Step by step through a nanobody interface on a Ryr domain protein

The target is the Ryanodine receptor Ryr domain-containing protein from Flavobacterium, and the chain used here may be only one domain of it. The binder is a nanobody, a single antibody domain that reaches its target mainly through three loops, CDR1 to CDR3.

Target sequence: MKKEEIKNYIENQNEIIELVSEQVHNHWMIWAKELLQSEPNISIERRTRWKDECFMDYKDLSEEMKNLDRKFATEIVKTIFKK

Starting nanobody: QVQLQESGGGLVQAGGSLRLSCAASGGTFSFGAMGWFRQAPGKEREFVAASRWSDGSTYYADSVRGRFTISRDNAKNTVYLEMNSLKPEDTAVYYCAAEIPDLYSLSSSFIADFWGQGTQVTVSS

Folding the sequences together gives this model.
């Protein structure tokens, strides 16, 4: 495989990881918002941190937060392409 | 709603042992961690021990390390605290606590989201 073909392959994998990471985050937000409604006694510390750092669109997340999504996305992508 | 119920407290002589239990009910999710805090009269509530669900890691306050052991039964949503070589200084109300799972946690700190009612442990001289 030529160098340009390897580069394009890696760039496609990274693009797929970002798309999956965004969906991981979107699904998490649905779950988290429903959880906060169903469990009113969850700590103020938790609610504040989620509001300030997590309850936003994926594109607006810090790189640290995105990397946590990417960890899940990488395992999902590996599972899909392993066979 | 999540409820935590402690049991196993009581009166014991110094050097003795107790086993505390905490059963969780009412939630529709797995916890990120469960653990124990204690509060002696006139003191601030303090961390005792925790078990993290993801990897089974355990954490202990220095004052109890080597004497207390935390364990869990995932099938029963229950955490245990085995307390050995008890001292009068261990006298306190012991509280079970649980942390919700957090995809975006960047630290190993334990955020207690849910609390039990507490169980009294009294260690006599």
């Amino acid at each position: 495989m030529k160098k340009e073909e390897i580069k394009n392959y890696i760039e496609n994998q990274n693009e797929i990881i970002e798309l999956v990471s965004e969906q991981v985050h979107n699904h998490w937000m649905i779950w988290a918002k429903e959880l906060l409604q169903s469990e009113p006694n969850i700590s103020i510390e938790r609610r504040t941190r989620w509001k300030d750092e997590c309850f936003m669109d994926y594109k607006d997340l810090s790189e640290e937060m995105k990397n946590l999504d990417r960890k899940f996305a990488t395992e999902i992508v590996k599972t899909i392409f392993k066979k | 709603q999540v409820q935590l119920q402690e049991s196993g407290g009581g009166l014991v002589q110094a050097g003795g042992s107790l086993r505390l239990s905490c059963a969780a009910s009412g939630g529709t999710f797995s916890f990120g961690a469960m653990g124990w805090f204690r509060q002696a009269p006139g003191k601030e509530r303090e961390f005792v021990a925790a078990s993290r669900w993801s990897d089974g890691s355990t954490y202990y306050a220095d004052s109890v390390r080597g004497r207390f052991t935390i364990s869990r039964d995932n099938a029963k949503n229950t955490v245990y605290l085995e307390m050995n070589s008890l001292k009068p200084e261990d006298t306190a109300v012991y509280y079970c606590a649980a942390e919700i799972p957090d995809l975006y946690s960047l630290s190993s700190s334990f955020i207690a989201d849910f609390w039990g009612q507490g169980t009294q442990v009294t260690v006599s001289s």

Both chains are numbered sequentially from their first residue. The site on the target is mostly helical, with a short loop from E39 to S43. It combines a greasy, aromatic area (W28, W31, L35, W50, M65, L68) with two positive residues, R46 and R49, and several acidic ones, including E39, E45, E64 and D69. In the starting model, the nanobody covers it mostly with CDR3, residues 99 to 114, while Q1, V2 and F29 touch the edge near L35, E39 and P40.

Structures and outcomes alike come from a structure prediction model's view of each variant; nothing was measured. Each step changed one or two residues of the template, the best design so far.

The first step combined Y104→F with F114→G, both in CDR3. Y104 sat among the target's W28, C54, M65 and L68 and hydrogen-bonded to H25 and D69, while F114 lay against E39 and I42. The pair heavily underperformed the template in silico, so the start remained the template. The model no longer placed either residue reliably. Phenylalanine keeps tyrosine's ring but lacks the hydroxyl, and glycine has no side chain to cover E39 and I42, so either change could have hurt.

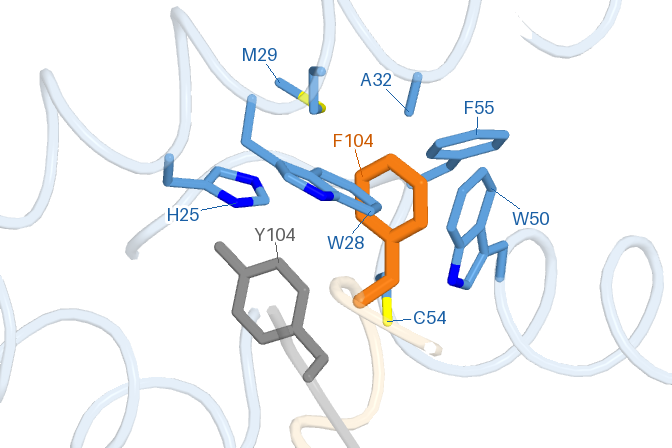
Close-up of Y104→F, with the old side chain in gray, the new one in orange and target residues including H25, W28, W50 and C54 in blue. The close-ups each come from a single predicted structure, whose polar contacts are dashed; only those that persist from model to model count as bonds in the text.

Next came S105→D/I111→T. S105 made only slight contact with R49 and L68, and I111 rested on E45 and R46. This version outperformed the template in silico and became the new template. D105 now sat near R46 and R49, still with little contact, and T111 touched R46 and gained a hydrogen bond to it through its own backbone. A negative charge near two arginines is a plausible benefit, but the pair was not separated.

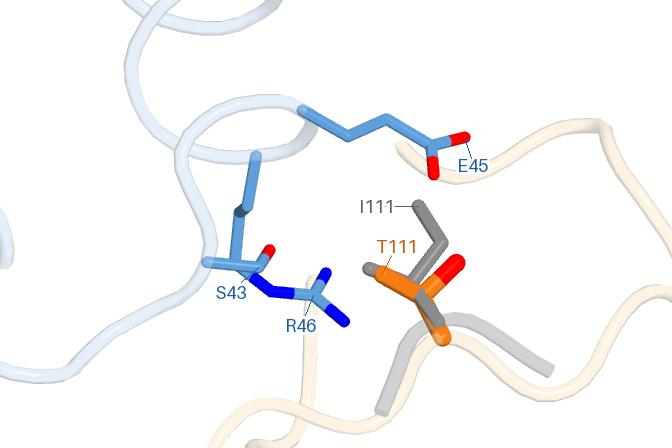
Close-up of I111→T beside the target's S43, E45 and R46.

The third step joined G26→S, in CDR1, to another trial of Y104→F. G26 only grazed E39, while Y104 still had its hydrogen bonds to H25 and D69 and its greasy surroundings. The result fell far short of the template in silico, and the template stayed. Neither new residue had a dependable position. The missing tyrosine hydroxyl is again a reasonable suspect, though G26→S came along with it.

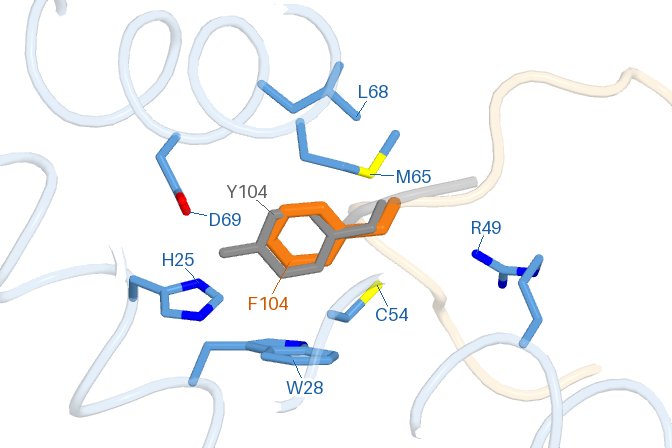
Close-up of Y104→F near the target's H25, W28, R49 and D69.

L106→F was then made alone. L106, in CDR3, nestled against E64, M65 and L68. The larger side chain underperformed in silico, and the template was kept. F106 touched the same three residues, so the contact list does not explain the drop; the bulkier ring may simply fit less comfortably there.

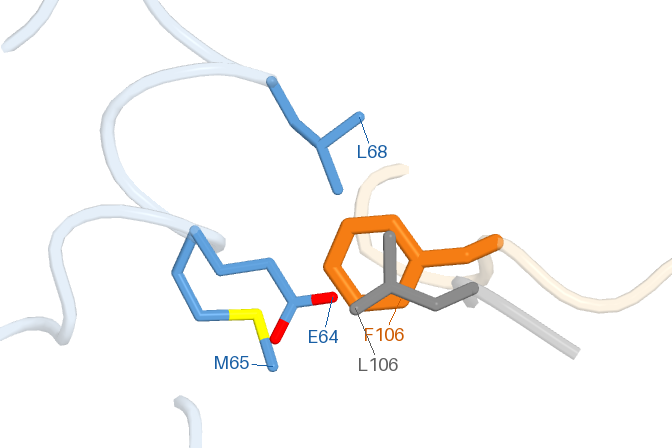
Close-up of L106→F against the target's E64, M65 and L68.

G26→H put a large side chain where glycine had made only a passing contact with E39. It performed about level with the template in silico, so it was not carried forward. H26 found no lasting contact with the target, which fits a position at the margin of the interface.

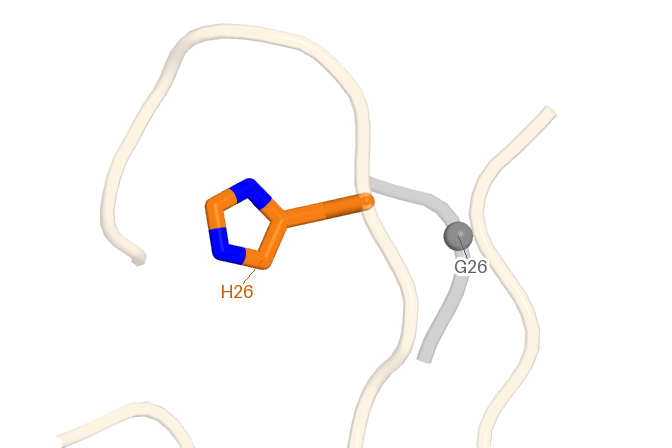
Close-up of G26→H, with no target residue close enough to be drawn.

The following step altered two neighbors at the start of CDR3, E99→N/I100→T. E99 formed a salt bridge with R46, and I100 touched L35, I42, R46 and W50. The double change outperformed the template in silico and replaced it. N99 only brushed R46, yet T100 kept all four of I100's contacts, D105 formed a salt bridge with R46, and F29 reached E39. The new charge pairing at D105 may make up for the one lost at E99, but which change helped is unknown.

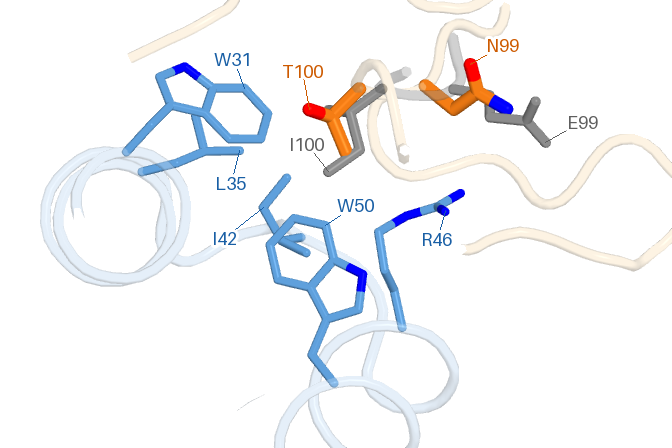
Close-up of E99→N and I100→T near the target's W31, L35, I42, R46 and W50.

P101→K/Y104→S was tried on this new template. P101 lay against W31, and Y104 kept its hydrogen bonds to H25 and D69 along with its broad contact with W28, M65 and L68. The variant was far behind the template in silico, and the template held. No trustworthy placement emerged for either residue. Serine is much too small to replace tyrosine's ring, while lysine brings a positive charge to a site that already has R46 and R49; the two effects cannot be told apart.

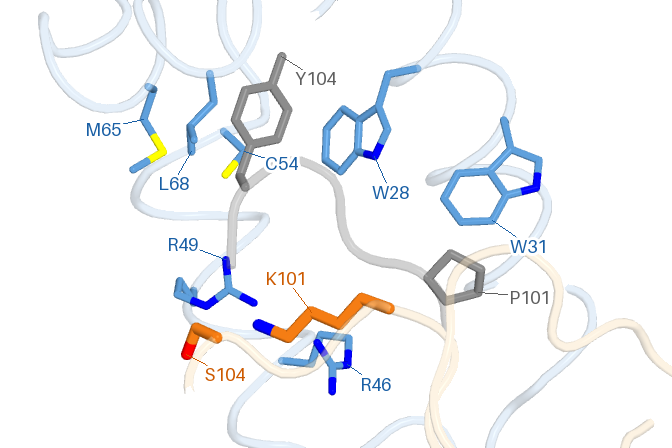
Close-up of P101→K and Y104→S near the target's W28, W31, R46, R49 and M65.

L106→F was then repeated on the newer template, where L106 still met E64, M65 and L68. Once more it underperformed in silico and was dropped. F106 held the same three contacts, while F29 lost its touch on E39. As before, the larger ring may be a poorer fit than leucine.

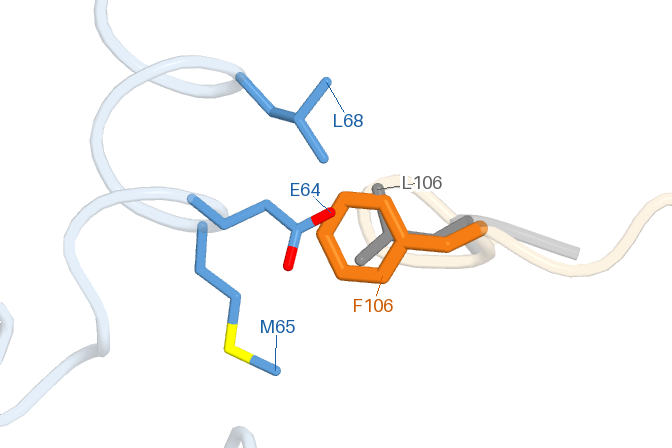
Close-up of L106→F, on the later template, with the target's E64, M65 and L68.

F29→L/F114→L replaced two aromatic rings with leucine. F29, in CDR1, touched L35 and E39; F114, at the end of CDR3, touched E39 and I42. Together they greatly underperformed the template in silico, and it stayed in place. The model gave neither leucine a settled position. Losing two flat rings from the same edge of the interface could leave it less well covered, though the share of each is unresolved.

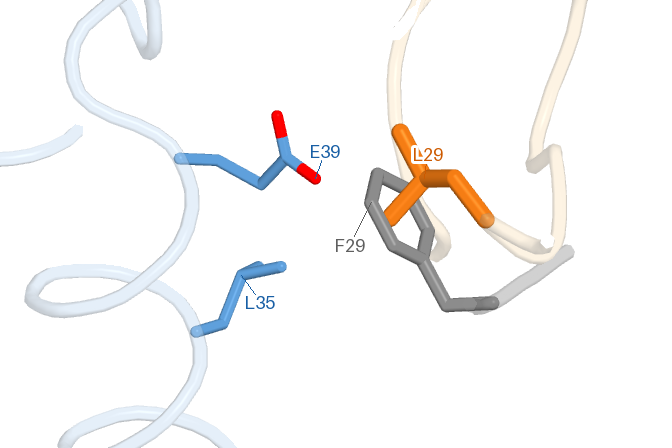
Close-up of F29→L near the target's L35 and E39.

The next pair was D55→G/L103→K. D55, in CDR2, had no lasting contact with the target, while L103, in CDR3, lay against W28. The variant badly underperformed in silico, leaving the template unchanged. Neither residue could be placed with confidence. Putting a charged lysine in a greasy spot beside W28 is the likelier problem, but D55→G was not tested alone.

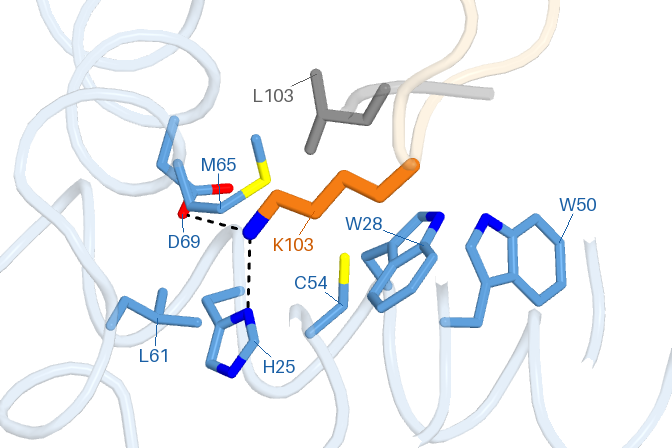
Close-up of L103→K near the target's H25, W28, W50, M65 and D69.

D102→I was a single change in the middle of CDR3. D102 made salt bridges with both R46 and R49, and also hydrogen-bonded to W50 and lay against it. Isoleucine underperformed the template by a wide margin in silico and was not kept. The model lost a clear position for I102. With no charge, isoleucine cannot pair with the two arginines, which probably accounts for much of the fall.

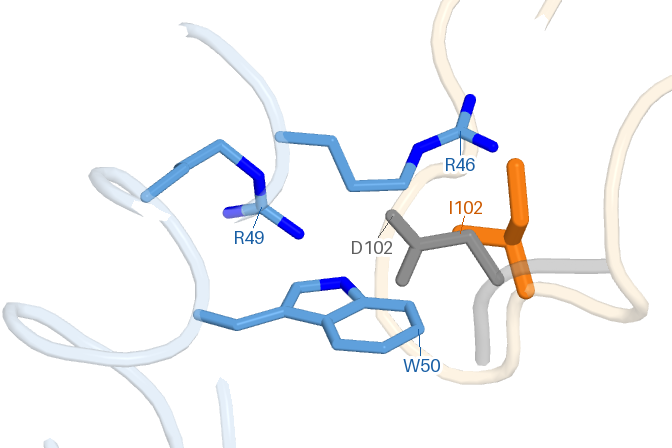
Close-up of D102→I beside the target's R46, R49 and W50.

L103→V/D105→Y followed. L103 touched W28, and D105 held its salt bridge with R46. The pair did far worse than the template in silico, so the template survived. Neither new side chain settled into a reliable place. Tyrosine gives up the negative charge facing R46, a likely cost, although the smaller valine may have contributed.

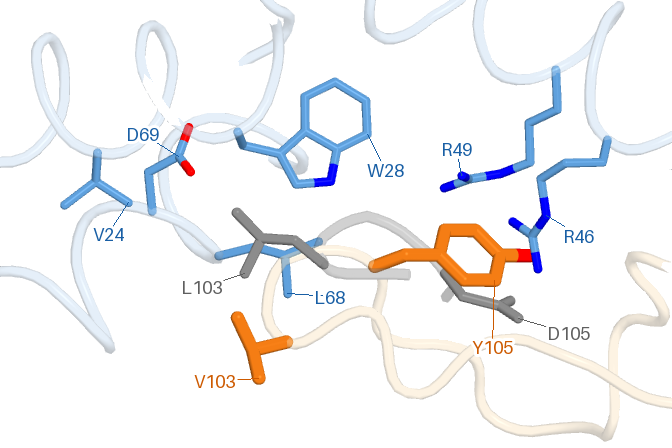
Close-up of L103→V and D105→Y near the target's W28, R46, R49 and L68.

L103→P then changed the W28-facing position by itself. It outperformed the template in silico and became the new template. P103 still touched W28, and D105 now also lay against R49. Proline is stiffer than leucine, so it may help hold this part of the loop in a suitable shape; the contacts alone offer little more.

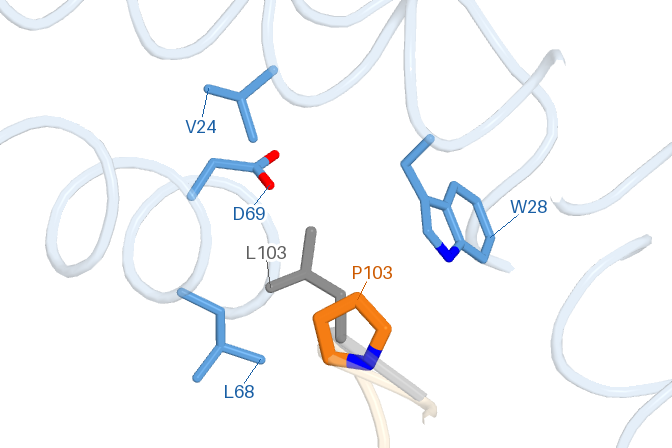
Close-up of L103→P near the target's V24, W28, L68 and D69.

D113→H addressed a residue near the end of CDR3. D113 made a salt bridge with R46, hydrogen-bonded to both the side chain and backbone of S43, and touched I42. Histidine underperformed strongly in silico, and the template was retained. H113 kept I42 and one hydrogen bond to S43 but lost the salt bridge. T100 gained hydrogen bonds to R46, while Q1 and V2 lost their contacts with P40 and E39. Losing the negative charge opposite R46 is the simplest explanation.

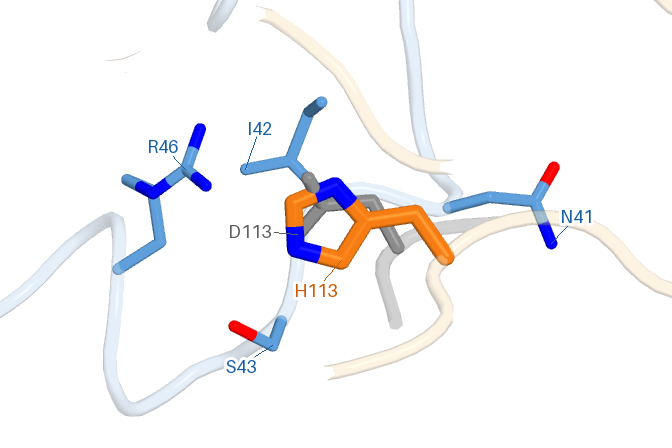
Close-up of D113→H near the target's N41, I42, S43 and R46.

G27→H/D102→E came next. G27, in CDR1, had no lasting contact with the target; D102 still bridged R46 and R49 and bonded to W50. This combination was much poorer than the template in silico and was set aside. Neither residue had a dependable pose. Glutamate keeps the charge but is longer, so length may matter at 102, unless the bulky H27 was to blame.

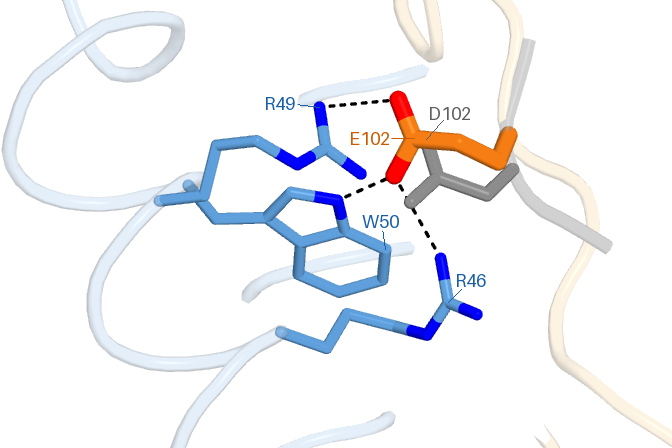
Close-up of D102→E beside the target's R46, R49 and W50.

D102→L/Y104→L changed two heavily engaged CDR3 residues: D102, paired with R46 and R49, and Y104, bonded to H25 and D69 and resting on W28, C54 and M65. The variant trailed far behind the template in silico, which therefore stood. The model could place neither leucine clearly. Leucine can supply neither the charge of D102 nor the hydroxyl of Y104, and either loss might be enough.

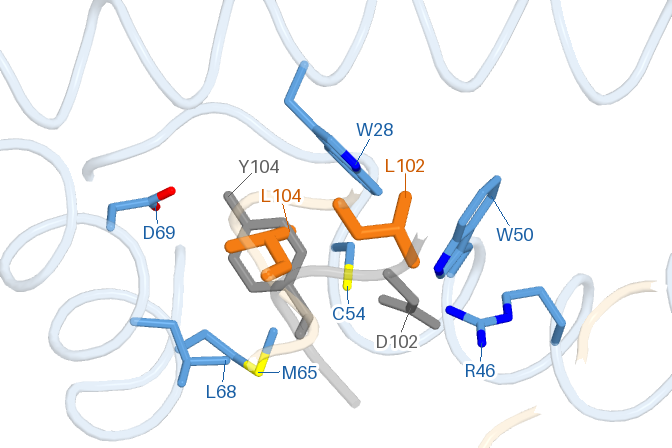
Close-up of D102→L and Y104→L near the target's W28, R46, W50, M65 and D69.

L106→Y/T111→I paired a new side chain at 106 with a return to the original one at 111. L106 covered E64, M65 and L68; T111 touched E45 and bonded to R46 through its backbone. The pair underperformed in silico, and the template was unchanged. Y106 lost L68, I111 kept T111's contacts, and D105 let go of R49. A large, polar-tipped ring may suit the greasy spot less well than leucine, though the steps were not separated.

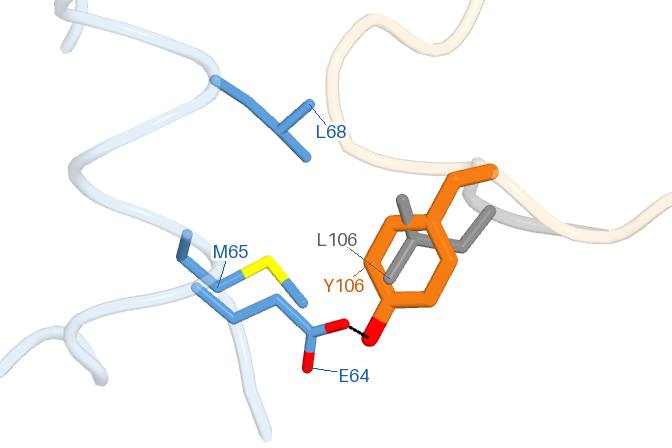
Close-up of L106→Y near the target's E64, M65 and L68.

The last step was D113→E, which lengthened the acid that met I42, S43 and R46. It underperformed in silico, though less severely than histidine had, and was not adopted. E113 kept the salt bridge and both hydrogen bonds to S43, and F114 gained N41. However, T100 lost L35, D105 lost R49 and T111 lost its backbone bond to R46. The extra length may disturb the neighboring contacts even though the charge is kept.

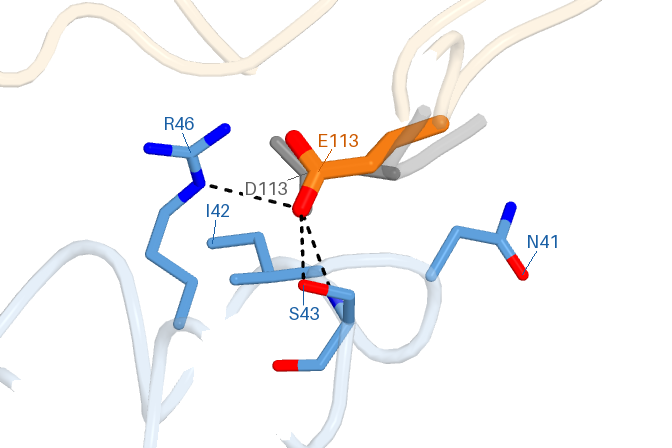
Close-up of D113→E near the target's N41, I42, S43 and R46.

The best design overall is therefore the one carrying L103→P, along with S105→D, I111→T, E99→N and I100→T from earlier steps. It far outperformed the start in silico, with a confidently modelled interface.

Final nanobody: QVQLQESGGGLVQAGGSLRLSCAASGGTFSFGAMGWFRQAPGKEREFVAASRWSDGSTYYADSVRGRFTISRDNAKNTVYLEMNSLKPEDTAVYYCAANTPDPYDLSSSFTADFWGQGTQVTVSS

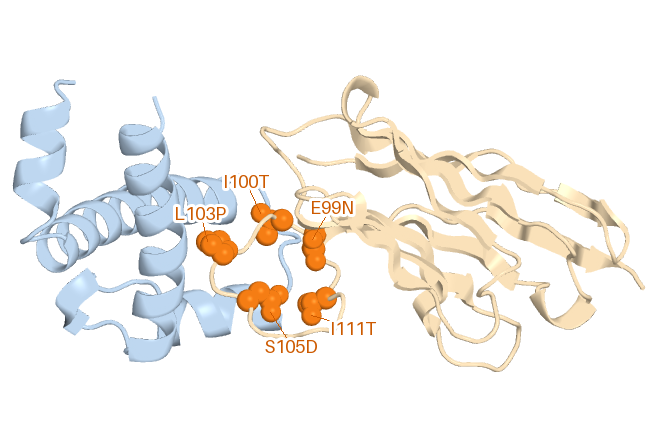
The whole final complex, with the target in pale blue, the nanobody in pale orange and the side chains that differ from the start as orange spheres.

The predictions favor a binder that meets R46 and R49 with well-placed negative charge. Position 102 wants aspartate: isoleucine alone failed badly, and glutamate failed too, though alongside another change. Position 113 also wants aspartate, since histidine was much worse and glutamate moderately so. Aspartate at 105 looks useful, but it was only ever changed together with a neighbor.

The greasy, aromatic area wants a close fit. Leucine at 106 was preferred to phenylalanine twice, and to tyrosine in a paired change. Proline suited 103 beside W28, whereas lysine and valine appeared only in failed pairs. Tyrosine at 104 seems important for both its ring and its hydroxyl: phenylalanine, serine and leucine all went with large losses, though never alone. Phenylalanine at 114 is also worth keeping, with the same caution.

Threonine is acceptable at 100 and 111, and asparagine at 99, so not every contact needs a greasy or charged side chain. Position 26 appears to matter little. What the predictions advise against is removing the acids that face the arginines, lengthening them, or forcing bulk into the spot filled by L106.